# Fitting a nanobody to a Spo0A C-terminal domain

How does a binder grip a surface where oily side chains lie among charged and polar ones? It must cover the hydrocarbon without stranding groups that need water or a hydrogen bond. Helices and nearby loops pose this problem on our target, the sporulation initiation factor Spo0A C-terminal domain-containing protein from Cuneatibacter sp. NSJ-177. All structures and outcomes here are unverified computed predictions, not measurements.

Target sequence: MYTKLVKSVILRIAGRPTAIGYRQLTKAVTLVYQSGGTDRNLTTVIYPQIAEEMGSTPQTVARNIARAVEDCWEHGDRKNLEGIARRRLNEKPSPGELIYYIYQYCADMLDGRIKQ

Starting nanobody: QVQLVESGGGLVQAGGSLRLSCAASGYTSSNFWMGWYRQAPGKERELVAGILIDGGSIYYADSVKGRFTISRDNAKNTVYLQMNSLKPEDTAVYYCAALSVSNLNNFYWGQGTQVTVSS

Here is the predicted structure of the unmutated complex.
Amino acid sequence: MYTKLVKSVILRIAGRPTAIGYRQLTKAVTLVYQSGGTDRNLTTVIYPQIAEEMGSTPQTVARNIARAVEDCWEHGDRKNLEGIARRRLNEKPSPGELIYYIYQYCADMLDGRIKQ
Amino acid sequence: QVQLVESGGGLVQAGGSLRLSCAASGYTSSNFWMGWYRQAPGKERELVAGILIDGGSIYYADSVKGRFTISRDNAKNTVYLQMNSLKPEDTAVYYCAALSVSNLNNFYWGQGTQVTVSS
């Protein structure tokens, strides 16, 4: 349900949407949503959980997600990326920033809180 | 310029049915999301039902599940809301909204159509 919305948003910003980092990015956003949107540490909580679920390491998950963020920035739709962030972006967002942008955008969309 | 045009609102007795339509006018890309939102007096706007471009990802508010059905006709860029078993608490202005696949930060909103359910 929420995961399908997140995947659809990621498809609109991804350069190479088949890369494994996008699957792991989707899981990261979903874990934030399942926690009610509370701040969760990426390196101590989110990435280790993804790594366990996918048979990987937290370091590998971090690298894959960082590469997906770089792909969005370098090869993806920059207008849509700024659209979900709802601000101009003068530099590549961090993985944590992008996770939060996607989370908040999807939540606001479903709550009817997205303004023009 | 793209505009959304709602139709089908009106006054109906409790237990009755209405069918809302929302058509896009002007040039538009394929819509990423199309949905119905409603706002009752003194309340915040809320999602009623929405549908993603793949046609299989549909969202309903808990208060309307089993009574309302959303559908879309991609060829006509039109979304429909079939509302059955209407209750007085469904009384609201119903708004159609869409997001384009090419521009995620620009919701297109209709002007709204009034639905009034008398007891």

Numbering is sequential along each chain, rather than following an antibody scheme, and substitutions always belong to the binder. Initially, the binder's CDR1 loop meets target Ser8, Val9, Arg12 and Met109, while CDR2 lies near the target's N-terminus. CDR3 reaches from around target Asn80 to Ile114, and the framework touches the C-terminal stretch.

## p.Ser102Val + p.Asn105Gly

If p.Ser102Val + p.Asn105Gly is engineered into CDR3, the target is predicted to find the binder a tighter partner. Valine, like serine, only grazes target Lys79 and Asn80, and glycine gives up most of asparagine's contact with target Gly83. Elsewhere, binder Val101 gains contact with target Arg12, and binder Tyr59 hydrogen-bonds to the backbone of target Leu5. Glycine's flexibility may help the loop settle, but neither substitution is isolated. Both are carried forward.

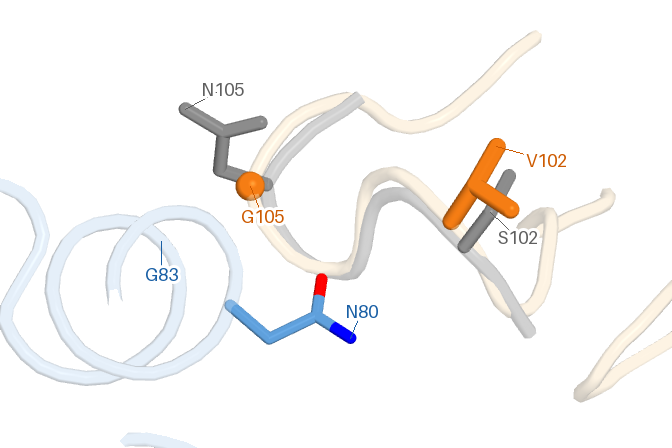
p.Ser102Val + p.Asn105Gly near target Asn80 and Gly83, with old side chains gray, new ones orange and target residues blue. The close-ups each come from a single predicted structure, whose polar contacts are dashed; the text counts only contacts that most of the models share.

## p.Val102Leu + p.Phe107Trp

Under p.Val102Leu + p.Phe107Trp, predicted affinity hardly moves. Both CDR3 side chains grow: leucine reaches target Lys79, and tryptophan adds target Asp108 to phenylalanine's partners, Met109 and Ile114. Binder Asp54 gains a salt bridge with target Arg12, but binder Val101 loses its backbone hydrogen bond to target Asn80. Gains and losses may cancel, and the pair is not kept.

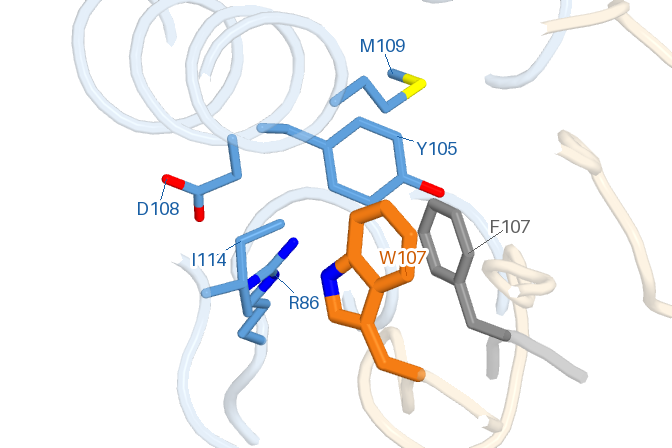
p.Phe107Trp with target Arg86, Tyr105, Asp108, Met109 and Ile114.

## p.Ser57Phe + p.Gly105Arg

For p.Ser57Phe + p.Gly105Arg, the computed verdict is strongly destabilizing for binding. In CDR2, serine only brushes target Lys4, whereas phenylalanine rests against Met1, Lys4 and Leu5. However, neighboring binder Tyr59 loses its hydrogen bonds to the target backbone at Met1 and Leu5. In CDR3, arginine finds no lasting partner and may restrict a loop that glycine leaves flexible. Either could be responsible, and both are dropped.

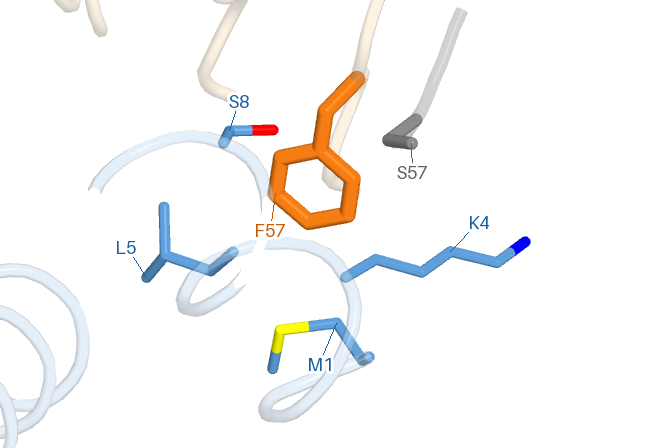
p.Ser57Phe with target Met1, Lys4, Leu5 and Ser8.

## p.Leu99Phe

Through p.Leu99Phe, the binder's predicted affinity falls sharply. This CDR3 position touches target Met109 with either side chain, but the binder shifts, pulling its Leu52 off target Ser8 and breaking its Tyr59 hydrogen bonds. A rigid ring probably fits this space less comfortably than branched leucine, which stays.

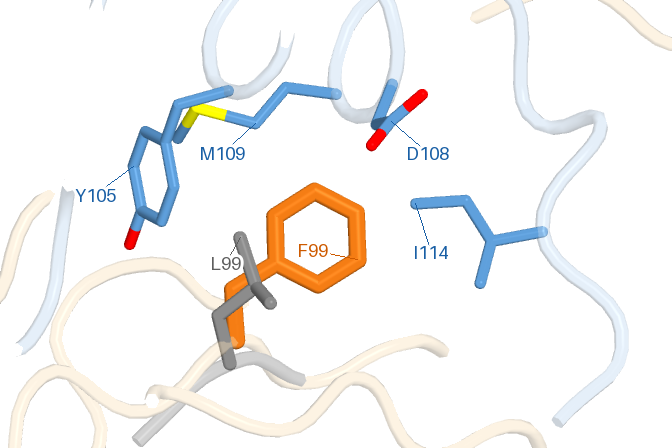
p.Leu99Phe with target Tyr105, Asp108, Met109 and Ile114, the old binder laid onto the new pose.

## p.Trp33Lys + p.Leu52Tyr

The p.Trp33Lys + p.Leu52Tyr variant is predicted to bind far more weakly than the best design so far. Beforehand, Trp33 in CDR1 covers target Met109, and Leu52 in CDR2 meets target Leu5 and Ser8. The variant has no reliable placement, so its contacts are unknown. A charge beside methionine or crowding by tyrosine could explain the result. Neither is kept.

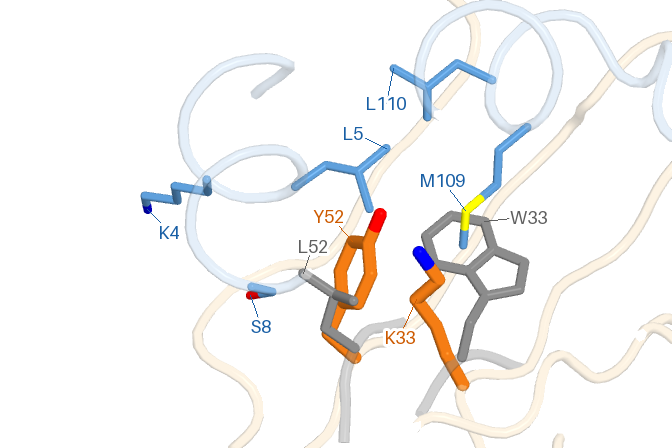
p.Trp33Lys + p.Leu52Tyr, laid onto the earlier design's pose, with target Lys4, Leu5, Ser8, Met109 and Leu110.

## p.Asn103Arg

If p.Asn103Arg is introduced, the target is expected to find the binder a much looser partner. Asparagine in CDR3 lies against target Lys79, while arginine makes no consistent contact. Binder Val101 also leaves target Arg12. Repulsion is a plausible cause, since this part of the target carries Lys79 and Arg86 to Arg88. Asparagine remains.

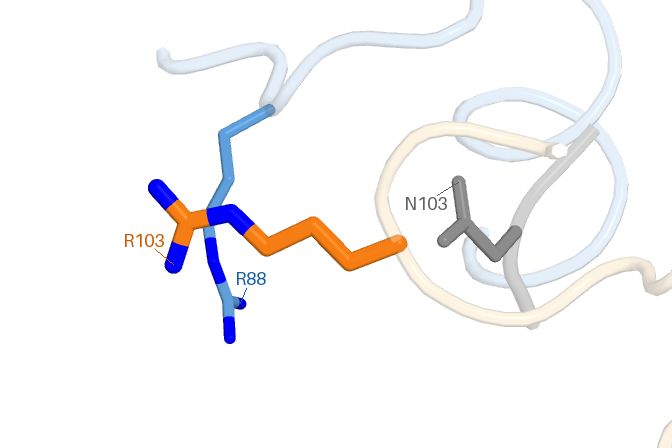
p.Asn103Arg with target Arg88, the old binder laid onto the new pose.

## p.Val102Asn + p.Phe107Val

Under p.Val102Asn + p.Phe107Val, modelled affinity stays about level. Asparagine skims target Lys79 and Asn80 just as valine does. At binder position 107, valine gives up target Met109 but keeps Ile114, which framework Tyr37 now also touches. The aromatic ring thus seems dispensable, though the best design so far is unchanged.

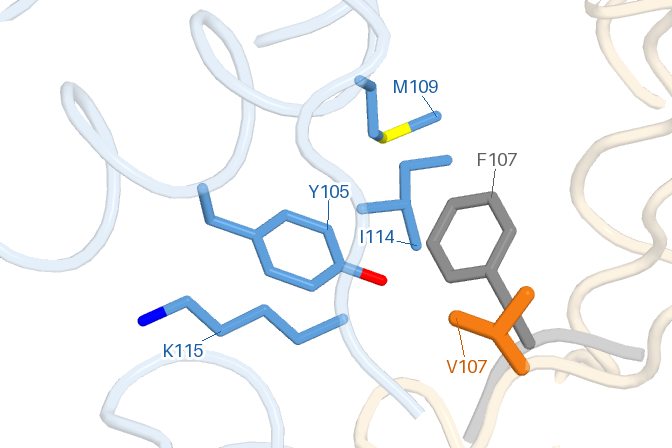
p.Phe107Val with target Tyr105, Met109, Ile114 and Lys115.

## p.Leu99Tyr

With p.Leu99Tyr, the predicted verdict is heavily destabilizing for binding. Tyrosine abandons leucine's partner, target Met109, to lie against target Tyr105 and hydrogen-bond to Arg86. Meanwhile, binder Val101 loses its backbone bond to target Asn80, and binder Asn103 leaves target Lys79. Together with the phenylalanine result, this suggests that an aromatic ring here disturbs the surrounding fit. Leucine is retained.

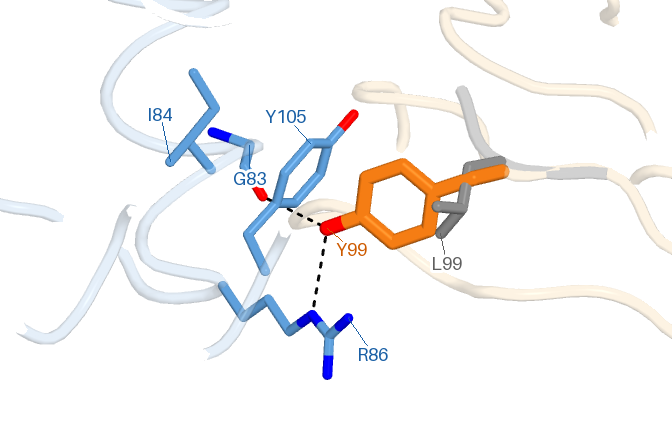
p.Leu99Tyr with target Gly83, Ile84, Arg86 and Tyr105, the old binder laid onto the new pose.

## p.Val101Leu + p.Phe107Ala

Through p.Val101Leu + p.Phe107Ala, the binder's computed affinity rises. In CDR3, leucine only brushes target Arg12 and lacks valine's backbone bond to Asn80, while alanine keeps target Ile114 but releases Met109. The gains lie nearby: binder Leu99 reaches target Ile114, and framework Trp109 hydrogen-bonds to that residue's backbone.

Removing the ring may let the target's tail come closer, although credit cannot be divided between the substitutions. Both are carried forward, despite the loss of binder Tyr59's hydrogen bonds.

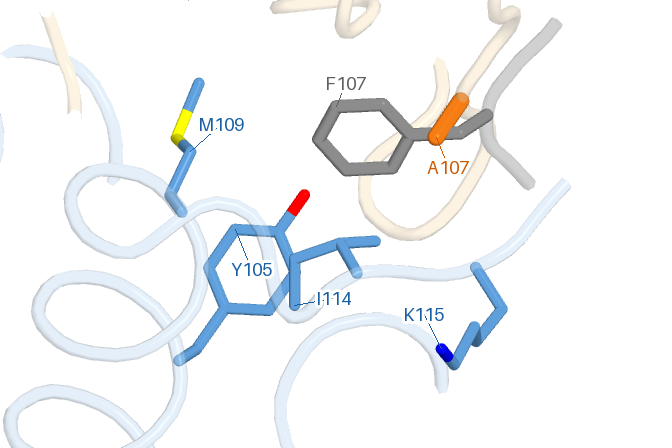
p.Phe107Ala with target Tyr105, Met109, Ile114 and Lys115.

## p.Leu104Lys + p.Tyr108Phe

The p.Leu104Lys + p.Tyr108Phe variant is predicted to bind more weakly than the best design so far. Leu104 in CDR3 nestles among target Arg12, Asn80 and Ile84, with a backbone hydrogen bond to Asn80. Lysine instead lies beside the like charges of target Arg86 and Arg87, and the binder shifts. Binder position 108 scarcely meets target Gln116 either way, making the lost leucine anchor the likelier cause. The pair is discarded.

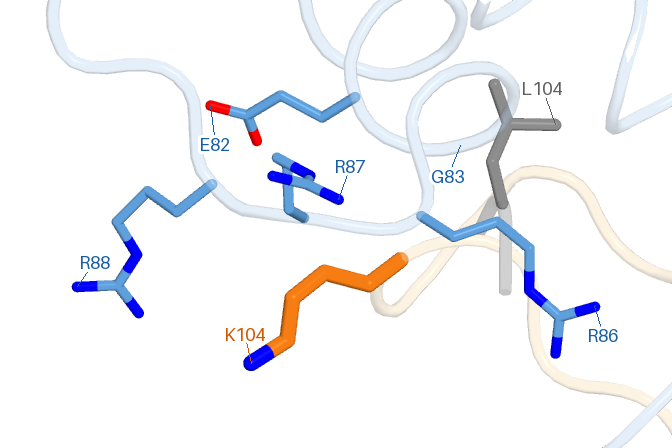
p.Leu104Lys with target Glu82, Gly83, Arg86, Arg87 and Arg88, the old binder laid onto the new pose.

## p.Ser29Leu + p.Ser100Arg

If p.Ser29Leu + p.Ser100Arg is built in, the target is predicted to find the binder a far looser partner. Neither serine, in CDR1 and CDR3 respectively, has a persistent target contact, and the variant cannot be placed with confidence. Contacts do not explain this outcome, though larger side chains might alter the loops' shapes. Both serines stay.

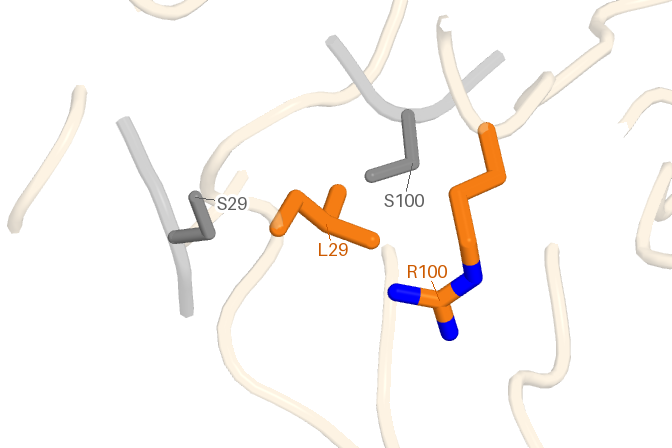
p.Ser29Leu + p.Ser100Arg, with no target residue close enough to be drawn.

## p.Trp33Phe

Under p.Trp33Phe, predicted affinity moves upward. In the best design so far, this CDR1 tryptophan touches target Met1 and Met109. Phenylalanine keeps Met109 and trades Met1 for Leu5. Binder Leu101 also settles against target Ser8, although binder Leu99 leaves target Ile114. The smaller ring probably fits more snugly between the two oily target side chains. This substitution earns the credit alone and is carried forward.

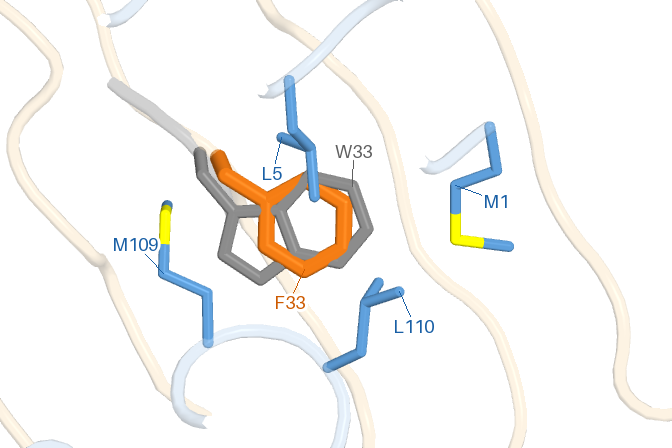
p.Trp33Phe with target Met1, Leu5, Met109 and Leu110.

## p.Ala107Gln

For p.Ala107Gln, the modelled verdict is strongly destabilizing for binding. Glutamine exchanges alanine's contact with target Ile114 for a hydrogen bond to the backbone of target Lys115. Framework Trp109 loses both its contact with target Gly112 and its bond to the Ile114 backbone. The polar side chain seems to hold the target's tail in a less favorable arrangement, so alanine stays.

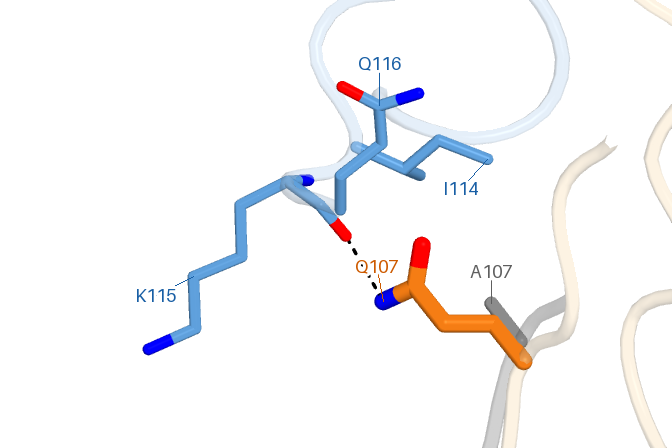
p.Ala107Gln with target Ile114, Lys115 and Gln116.

## p.Leu104Phe + p.Tyr108Ser

Through p.Leu104Phe + p.Tyr108Ser, the binder's expected affinity falls. Leucine sits among target Val9, Arg12, Asn80 and Ile84, but phenylalanine moves to Glu82 and Arg86 to Arg88. The binder shifts, and its Phe33 leaves target Leu5. Binder position 108 again only grazes target Gln116. Since lysine also vacates this hollow, leucine's shape probably matters alongside its hydrophobicity. Neither substitution is kept.

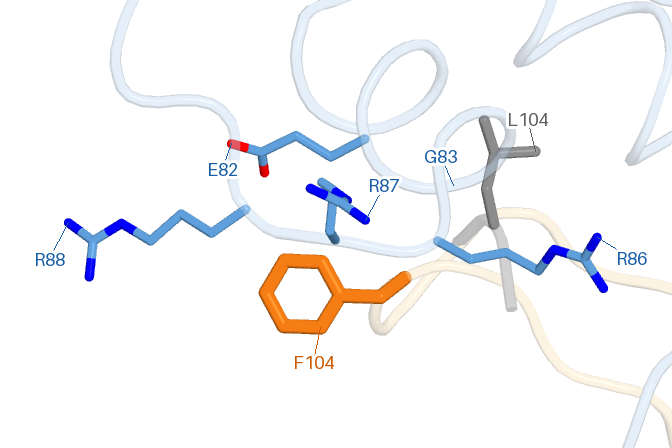
p.Leu104Phe with target Glu82, Gly83, Arg86, Arg87 and Arg88, the old binder laid onto the new pose.

## p.Val102Asp + p.Ala107Phe

The p.Val102Asp + p.Ala107Phe variant is expected to bind much more weakly than the best design so far. Aspartate lacks the backbone bond that Val102 now makes to target Asn80, and forms no salt bridge with nearby Lys79. Phenylalanine regains target Met109 alongside Ile114, but the binder shifts and its Phe33 leaves target Leu5. Earlier designs accommodate this ring, so the new charge or the changed surroundings may matter. The pair is dropped.

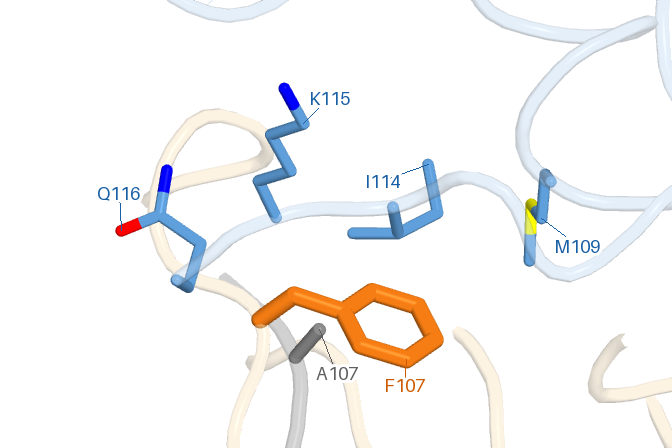
p.Ala107Phe with target Met109, Ile114, Lys115 and Gln116.

## p.Ser100Asn + p.Leu101Met

If p.Ser100Asn + p.Leu101Met is engineered into CDR3, the target is predicted to find the binder a much looser partner. Asparagine loses serine's faint contact with target Tyr105. Leucine, by now touching target Ser8 and Met109 with a backbone bond to Arg12, gives way to a methionine among Val9, Arg12, Asn80 and Ile84. These are binder Leu104's partners, and that residue moves toward target Arg87 as the pose changes. Methionine may be competing for the hollow, though asparagine could contribute. Neither is kept.

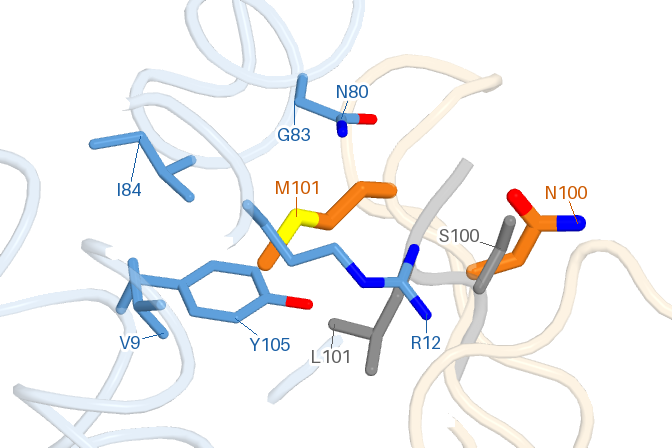
p.Ser100Asn + p.Leu101Met with target Val9, Arg12, Asn80, Gly83, Ile84 and Tyr105, the old binder laid onto the new pose.

## The resulting design

The best design overall combines p.Trp33Phe + p.Val101Leu + p.Ser102Val + p.Asn105Gly + p.Phe107Ala. It is predicted to bind far better than the starting nanobody, with a confidently modelled interface.

Final sequence: QVQLVESGGGLVQAGGSLRLSCAASGYTSSNFFMGWYRQAPGKERELVAGILIDGGSIYYADSVKGRFTISRDNAKNTVYLQMNSLKPEDTAVYYCAALSLVNLGNAYWGQGTQVTVSS

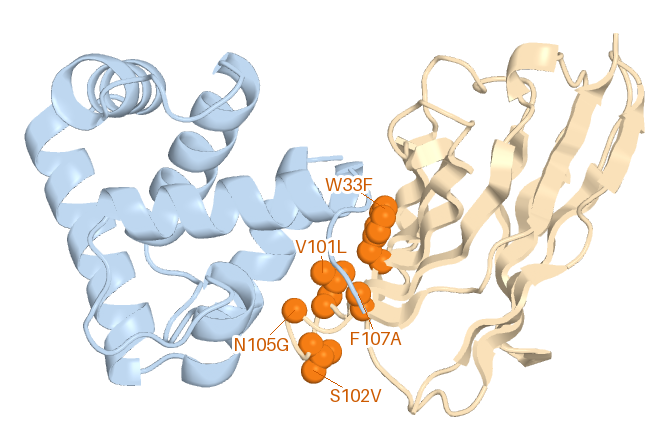
The final complex, with the target pale blue, the binder pale orange and side chains that differ from the start as orange spheres.

## What this target wants from a binder

The predictions favor well-fitted hydrophobic side chains over sheer bulk. Target Met109 is covered by binder Phe33, Leu99 and Leu101, with Phe33 also reaching target Leu5. Binder Leu104 fills the hollow formed by target Val9, Arg12, Asn80 and Ile84. At binder position 107, a nonpolar residue suits target Ile114, and alanine is enough.

The favored design secures this packing with hydrogen bonds involving backbone atoms. Binder Leu101 bonds to target Arg12, Val102 and Leu104 to target Asn80, and Gly105 to target Tyr105. Framework Tyr37 and Trp109 hold the target backbone at Met109 and Ile114.

The predictions disfavor aromatic rings at binder position 99, arginine at 103 and glutamine at 107. Less certainly, because the substitutions come in pairs, they argue against replacing binder Leu104 or Ser100, or adding charge at 33, 102 or 105. A new contact is a poor bargain when it displaces those that seat the binder.